# Antibody Fv designs against a CdiI immunity protein domain-containing protein

Target, CdiI immunity protein domain-containing protein: MRHTLTDLARCLWGDEYGPTPACDAPWQHEESYFTELLTFAGPDEILAMLRTLCPHVVDGYLPVWVRNLAHRLLLLQCPDDPALLREAANSLYSHGPDWDDIAEELTGRADALEA

Starting Fv, numbered sequentially along each chain: VH: QVQLVQSGAEVKKPGSSVKVSCKASGGKVEHFLLGWVRQAPGQGLEWVGSVQLETDATNYARKFQGRVTITADKSSNIAYMELTSLRFEDTAVYYCARLVFWDTPTSRQPDSPHFYVWGQGTTVTVSS VL: QSALTQPPSASGSPGQSVTISCTGTYNDVGNKFAVSWYQQHAGKVPKLMIFENSNRLSGVPDRFSGSKSGNTASLTVSGLQAEDEADYYCSSEDDGGPDPVFGGGTKLTVL

Structure prediction before any mutation:
């Protein structure tokens, strides 16, 4: 039985209200399994995870590397969506100042597409 | 390099309002997660609220809910914090700060906010 | 009403080591949420020193170290110097939610 990205992320990192949900199998706690599923996830599933687990400005329930990878994989599948480009840029600005130059580039792409 | 420069000191009467500004340079305030922290005389640091301007998402500390509003003007690159119904205990230095969520390659912890870049502070005195 | 408890003061002589604790009210510090540490000299703005429990910000001397065990985070200042005299604050997320919170602060005195 395949689990959703959101279910696995909850097993690994929890949600806004507390500790990691109960999970039945040891492999549900493996970041490598999550990463494999994320790598092949479609845009709707990636967005569902982000919207469910990162709904607020100061919500810290996904690690920075998970958010960055999720946004990158989403944009590889939807490269010309200005709203998704801006969402990724905003996330990068908030989740690692080392990536500010990349966020600026994504903002510029969104501006060009809406011109 | 991001810098935050705040407005000057304010003296206000109880029951009035104050609006403190925070101008960013070296970056655009609309892209930042921007937080406000206050420090009463001789006291510790207290988080007031945060905003991510691009999404209009705000989060206010429960203690200040209903009395605080955090906004920004993208064209001037200035963020604002307004506190209403001022009381004597609101006397404090008010700081703006750029919040950043950070981890390391080996970190398994969920995101935690860090107050990375601070403004110089704005003293608000509530006095009769 | 901080969920993070710090001792109100700590002291040491030059060259000694001093450890400042930061204890959460639940498993949130110990298991889920990273702790950061801030230094504030008198009359100055706070400065971020340590992020993600143990990582020093660039420019912070290596005699400052952070760690976390259980629900307690610790800041250790080794080789204590006069300029280390300041207030130190820990920060993490509020118990049961994502809101940032500061500890009550520790005044470090160098004797």

All structures and outcomes here are computed predictions, untested by experiment.

## Heavy-chain H31R and L33I

Heavy-chain H31 rests against target Y93 and T107, while L33 grazes target V58. In predicted binding, the starting design has the advantage and remains the current lead. The variant cannot be placed reliably, so its contacts offer no explanation.

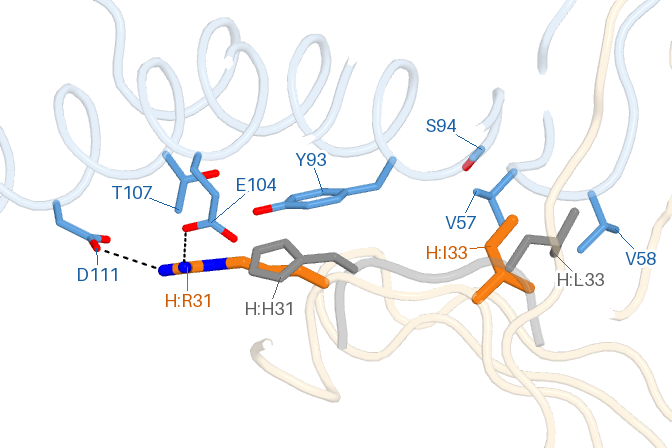
Heavy-chain H31R and L33I (old side chains gray, new orange) near target V58, Y93 and T107 (blue). Each close-up shows one of several predicted models, with close polar atoms joined by dashes; a bond that most other predictions lack is treated as absent in the text.

## Heavy-chain N59S and P110E

Heavy-chain N59 has no stable contact, and P110 only brushes target P63. The computed verdict is detrimental, and the pair is dropped. No dependable pose emerges; losing proline may loosen CDR-H3, but neither substitution is tested alone.

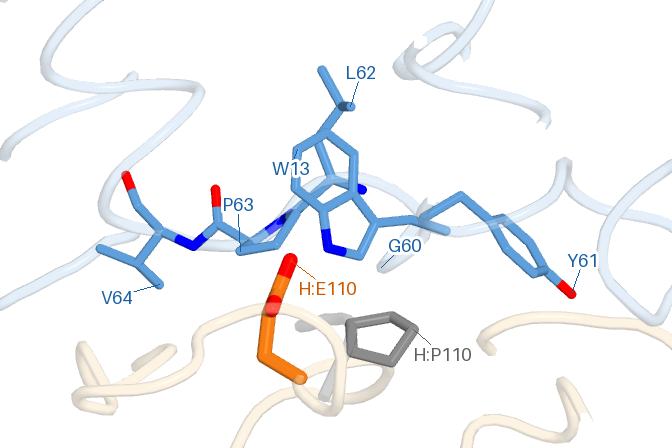
Heavy-chain P110E overlaid on the earlier pose, near target Y61 and P63.

## Heavy-chain R108Y and light-chain F33Y

Heavy-chain R108 skims target L12 and W13; light-chain F33 makes no lasting contact. Modelling suggests essentially unchanged binding, so the current lead stays. Heavy-chain Y108 lies against target W13 and G14 without evident benefit, and light-chain Y33 remains unengaged.

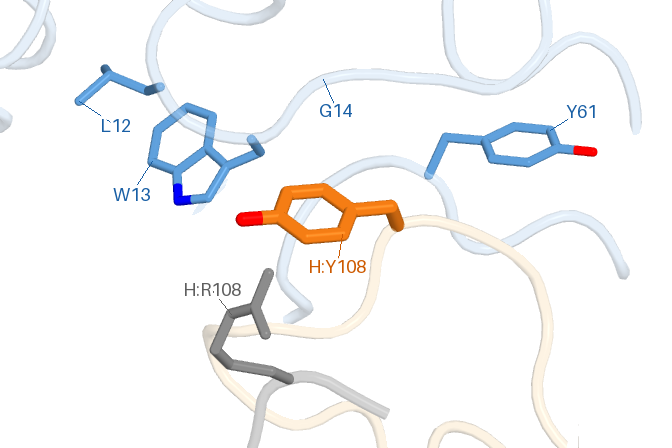
Heavy-chain R108Y near target W13 and G14, with the old binder overlaid on the new pose.

## Heavy-chain F101D and light-chain Y26K

Heavy-chain F101 packs against target V58 and H95 and shares a backbone hydrogen bond with target S94. Light-chain Y26 has no steady partner. The pair pushes predicted binding downward and is set aside. The pose is uncertain, but burying a carboxylate where a phenyl ring sat is plausibly costly.

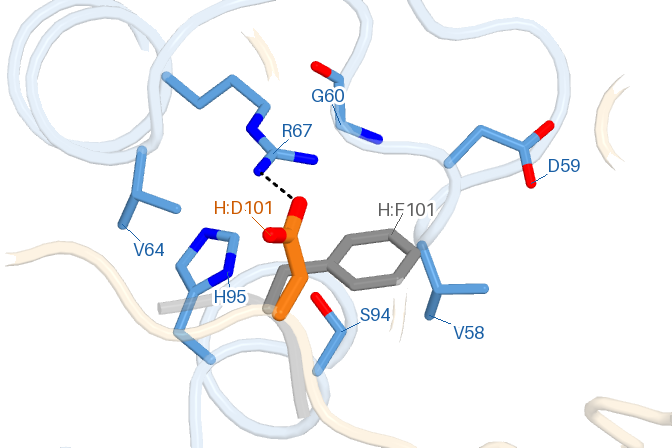
Heavy-chain F101D near target V58, S94 and H95.

## Heavy-chain T55R and V100R

Heavy-chain T55 lacks a consistent contact, while V100 sits against target P97. Predicted engagement is reduced relative to the current lead, which stands. No reliable pose results; a long, charged arginine may fit poorly at that small nonpolar contact.

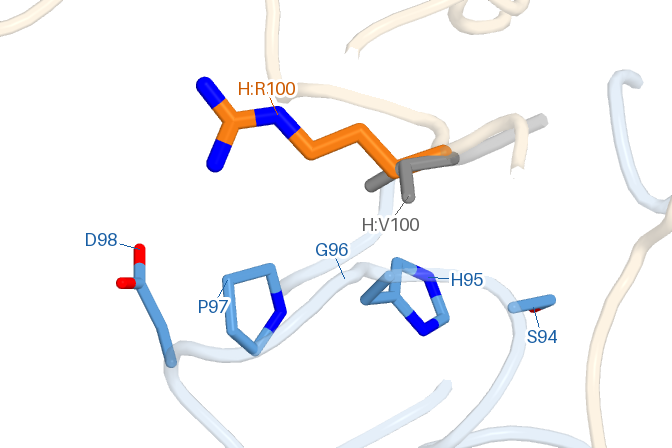
Heavy-chain V100R near target G96 and P97.

## Heavy-chain A57T and D103E

Heavy-chain A57 is unengaged; D103 touches target V64 and hydrogen-bonds to its backbone. The current lead keeps the predicted advantage. Glutamate's extra methylene could misplace the carboxylate, though there is no trustworthy pose to confirm this.

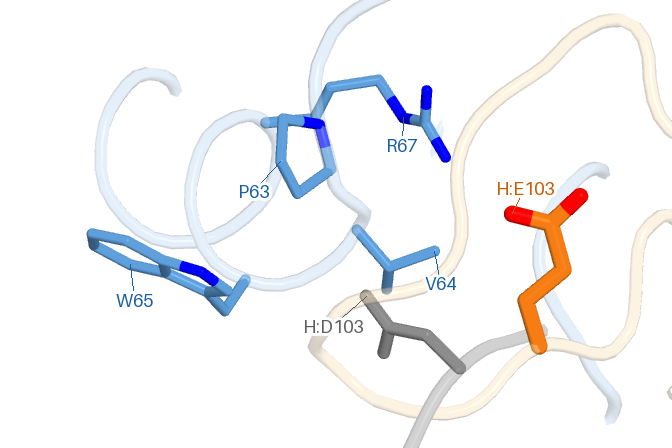
Heavy-chain D103E near target V64 and R67.

## Heavy-chain W102G and D111N, light-chain P98I

Heavy-chain W102 leans on target P97, while the other two residues have no stable contacts. The substitutions are computed to be roughly inconsequential and are not kept. In a shifted pose, heavy-chain G102 grazes target H95, and heavy-chain N111 grazes target D59 and V64. New packing of light-chain I98 on target H56 and heavy-chain V100 on target G96 may offset the lost ring.

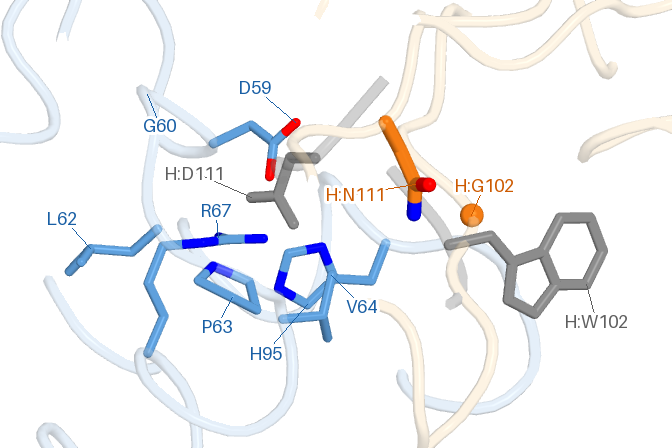
Heavy-chain W102G and D111N near target D59, V64 and H95.

## Heavy-chain K28R and H31N

In CDR-H1, K28 has no steady partner, and H31 contacts target Y93 and T107. Modelling suggests much better binding, and this design becomes the current lead.

Heavy-chain R28 packs against target T107 and forms a salt bridge with target D111. Heavy-chain N31 retains the contact with target Y93 and hydrogen-bonds to target T107 and, through its own backbone, to target N90. As the pose shifts, heavy-chain Q52 also bonds to target N90, and heavy-chain V100 meets target G96. This polar network on the target's helices probably explains the gain, though neither substitution can be credited alone.

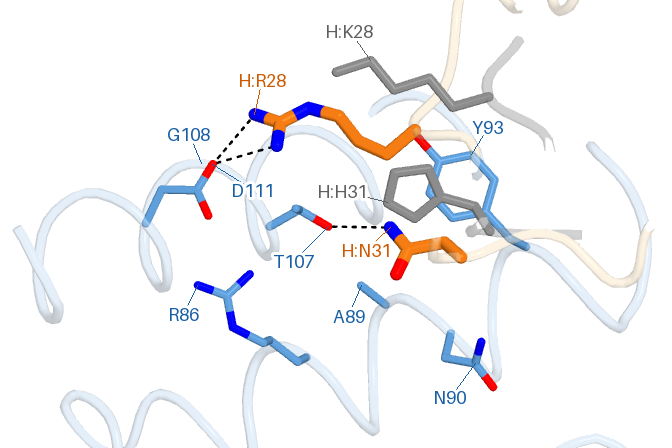
Heavy-chain K28R and H31N near target N90, Y93, T107 and D111.

## Heavy-chain G27R and F32Q

Heavy-chain G27 brushes target Y93, and F32 packs against the same ring. The pair pushes predicted binding sharply downward and is discarded. With no reliable pose, lost aromatic packing and lost glycine flexibility are both only possibilities.

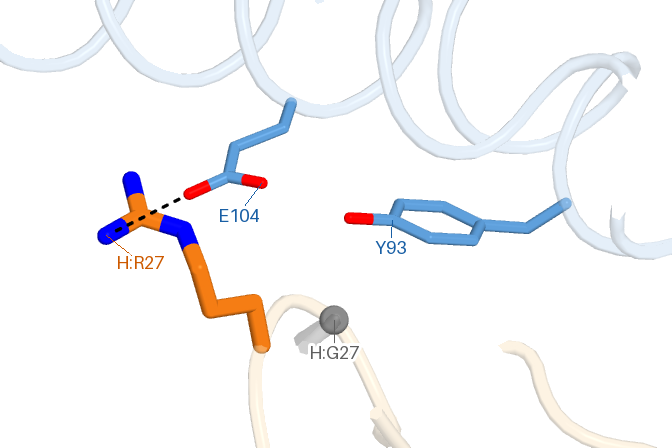
Heavy-chain G27R near target Y93 and E104.

## Heavy-chain R28H, D103T and R108D

Heavy-chain R28 pairs with target D111, while heavy-chain D103 and R108 hydrogen-bond to the target backbone at V64 and L12, respectively. Predicted engagement is greatly reduced, so the current lead stays. The variant has no dependable pose; changing the charge at three polar contacts may disrupt several at once.

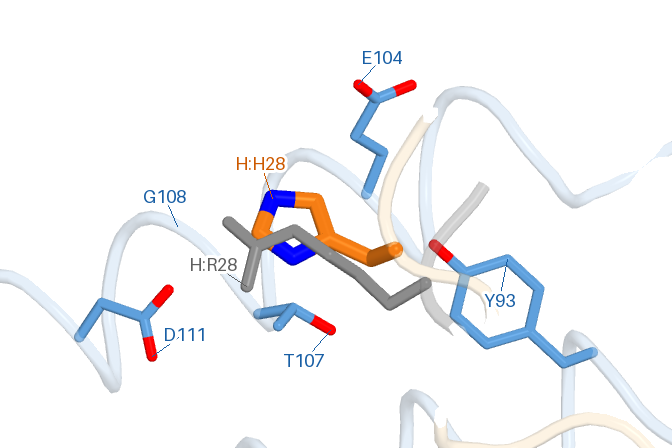
Heavy-chain R28H near target T107 and D111.

## Heavy-chain F32Y and E54F

Heavy-chain F32 rests on target Y93, while E54 in CDR-H2 scarcely reaches target R86 and N90. The predicted advantage goes to the variant, now the current lead.

Heavy-chain Y32 preserves the aromatic contact, and F54 lies across target R86, E87 and N90. Replacing an acid near target E87 with a broad ring plausibly helps, though that substitution is not isolated. The gain comes despite a pose shift that costs heavy-chain N31, D103 and R108 a hydrogen bond each.

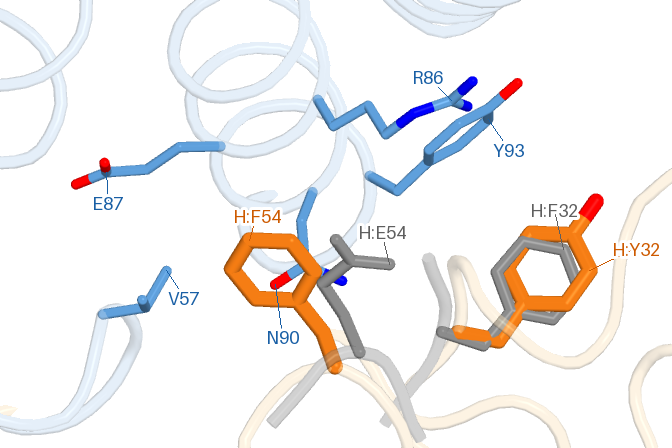
Heavy-chain F32Y and E54F near target R86, E87, N90 and Y93.

## Heavy-chain T55D, D103E and R108H

Heavy-chain T55 grazes target V57, while heavy-chain D103 and R108 touch target V64 and W13, respectively. The computed verdict is about neutral, and nothing carries forward. Heavy-chain D55 meets target H56 and bonds to the backbone of target V57. Heavy-chain E103 and H108 retain their partners, the latter adding target P63. Two hydrogen bonds to target N90 disappear, perhaps cancelling the gains.

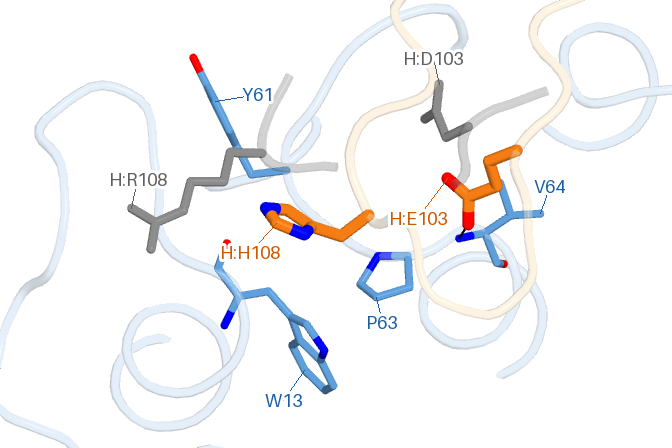
Heavy-chain D103E and R108H near target W13, P63 and V64, with the old binder overlaid on the new pose.

## Heavy-chain L33N and light-chain P98L

Neither residue contacts the target consistently. Modelling suggests little change in binding, and the current lead stands. Heavy-chain N33 hydrogen-bonds to target S94, light-chain L98 touches target D59, and heavy-chain D111 pairs with target R67. Again, losing both bonds to target N90 may balance the additions.

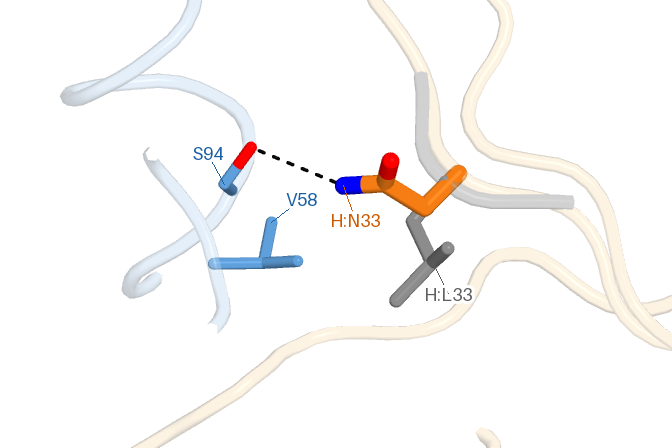
Heavy-chain L33N near target V58 and S94.

## Heavy-chain Q52N and T55D, light-chain E93K

Heavy-chain Q52 hydrogen-bonds to target N90, heavy-chain T55 skims target V57, and light-chain E93 is unengaged. Together the substitutions push predicted binding upward, and all three enter the current lead.

The shorter heavy-chain N52 keeps the bond to target N90 and adds one to the backbone of target H56. Heavy-chain D55 also hydrogen-bonds to that histidine, and heavy-chain N52, F54 and D55 all pack against it. Gripping target H56 without releasing target N90 may distinguish this design from the earlier one containing T55D. Light-chain K93 makes no stable contact, leaving its role unclear.

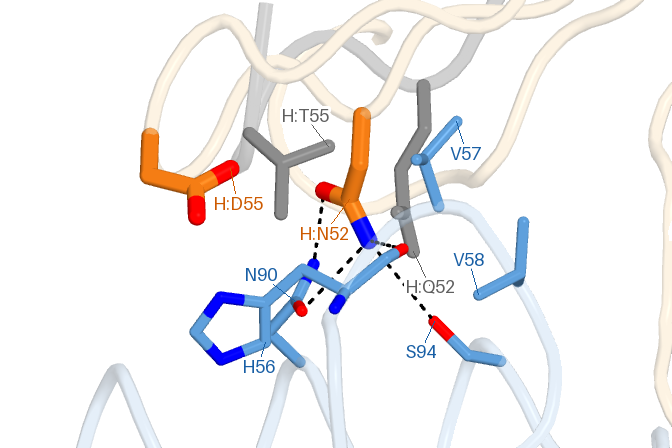
Heavy-chain Q52N and T55D near target H56, V57 and N90.

## Heavy-chain R28W and F101K

Heavy-chain R28 pairs with target D111, though it lies near the like-charged target R86. Heavy-chain F101 nestles among target V57, V58, D59 and H95. Predicted engagement falls far below the current lead's, and the pair is dropped.

Heavy-chain W28 lies against target Y93 and T107 but cannot form the salt bridge. Heavy-chain K101 bonds to the target backbone at V58 and S94, yet packs only against V58. The pose shifts and heavy-chain N52 releases target H56; these losses probably outweigh the new contacts.

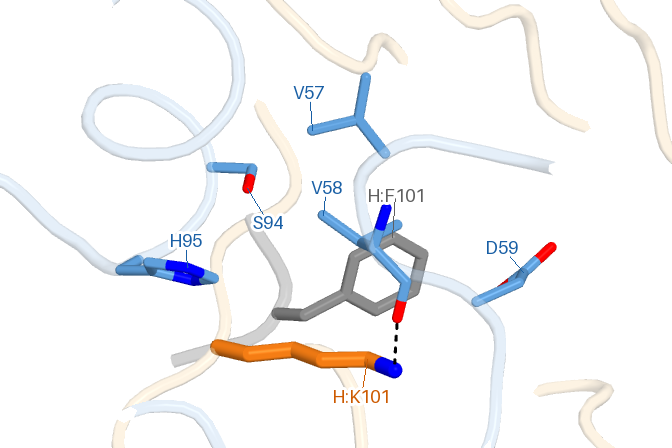
Heavy-chain F101K near target V58, S94 and H95.

## Heavy-chain F101S, P105I and D111Y

Heavy-chain F101 spans target V57 to D59 and H95. Heavy-chain P105 lacks a steady partner, and the backbone of heavy-chain D111 bonds to target D59. The current lead holds a large predicted advantage.

Heavy-chain S101 keeps only its backbone bond to target S94. Heavy-chain I105 reaches target W65, and heavy-chain Y111 covers target V57, V58 and H95, but the shifted pose separates heavy-chain N52 and F54 from target H56. A ring supplied from elsewhere apparently does not compensate.

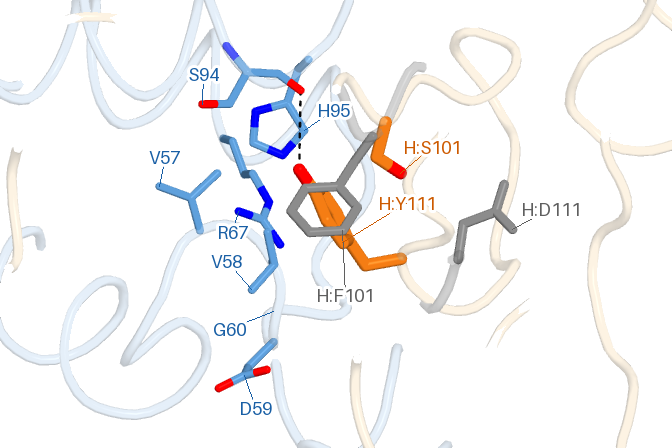
Heavy-chain F101S and D111Y near target V57, V58, D59 and H95.

## Heavy-chain D103E and P110I

Heavy-chain D103 now touches target V64, shares a backbone bond with target H95 and forms a salt bridge with target R67. Heavy-chain P110 rests on target G60 and Y61. The computed verdict is detrimental, and neither substitution is kept.

Heavy-chain I110 contacts target D59 and Y61. Heavy-chain E103 still touches target V64, but loses both polar links and approaches the acidic target D59. Its extra length may be the problem, although an earlier design tolerates it.

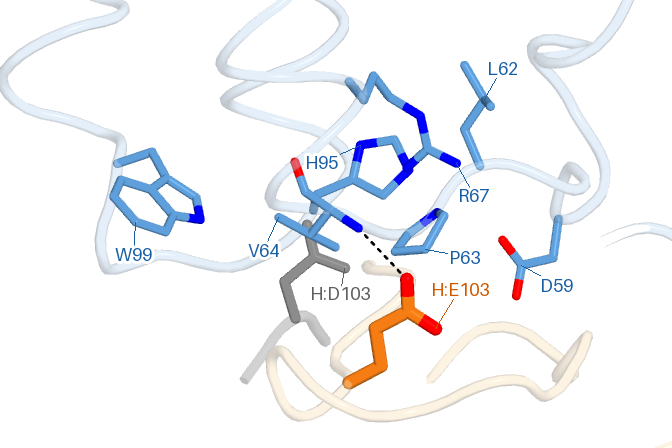
Heavy-chain D103E near target D59, V64, R67 and H95.

## Heavy-chain K28R, H31N, F32Y, Q52N, E54F and T55D, light-chain E93K

The best design overall carries these substitutions. Its interface is confidently modelled, and its predicted binding is far better than the starting design's.

Final sequence: VH: QVQLVQSGAEVKKPGSSVKVSCKASGGRVENYLLGWVRQAPGQGLEWVGSVNLFDDATNYARKFQGRVTITADKSSNIAYMELTSLRFEDTAVYYCARLVFWDTPTSRQPDSPHFYVWGQGTTVTVSS VL: QSALTQPPSASGSPGQSVTISCTGTYNDVGNKFAVSWYQQHAGKVPKLMIFENSNRLSGVPDRFSGSKSGNTASLTVSGLQAEDEADYYCSSKDDGGPDPVFGGGTKLTVL

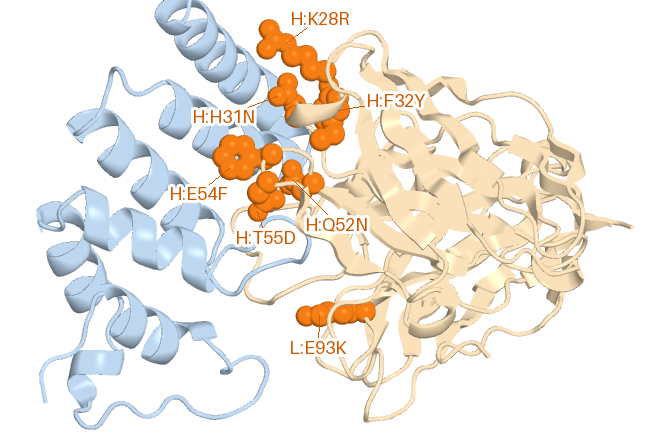
The final complex, with the target pale blue, the binder pale orange and the substituted side chains as orange spheres.

In CDR-H1, the predictions favor arginine at heavy-chain 28 to reach target D111, with asparagine at 31 and an aromatic ring at 32 beside target Y93. In CDR-H2, they favor asparagine at 52, phenylalanine at 54 and aspartate at 55, which together engage target H56 and N90. In CDR-H3, they favor a small hydrophobic residue at 100, phenylalanine at 101, aspartate at 103 and proline at 110. Heavy-chain R98, never varied, pairs with target D100.

The predictions disfavor charged or small polar replacements for heavy-chain F101 and the loss of heavy-chain R28, and show no benefit from contacts gained at the expense of the bonds to target N90. Because every design combines substitutions, each single-position preference remains an inference.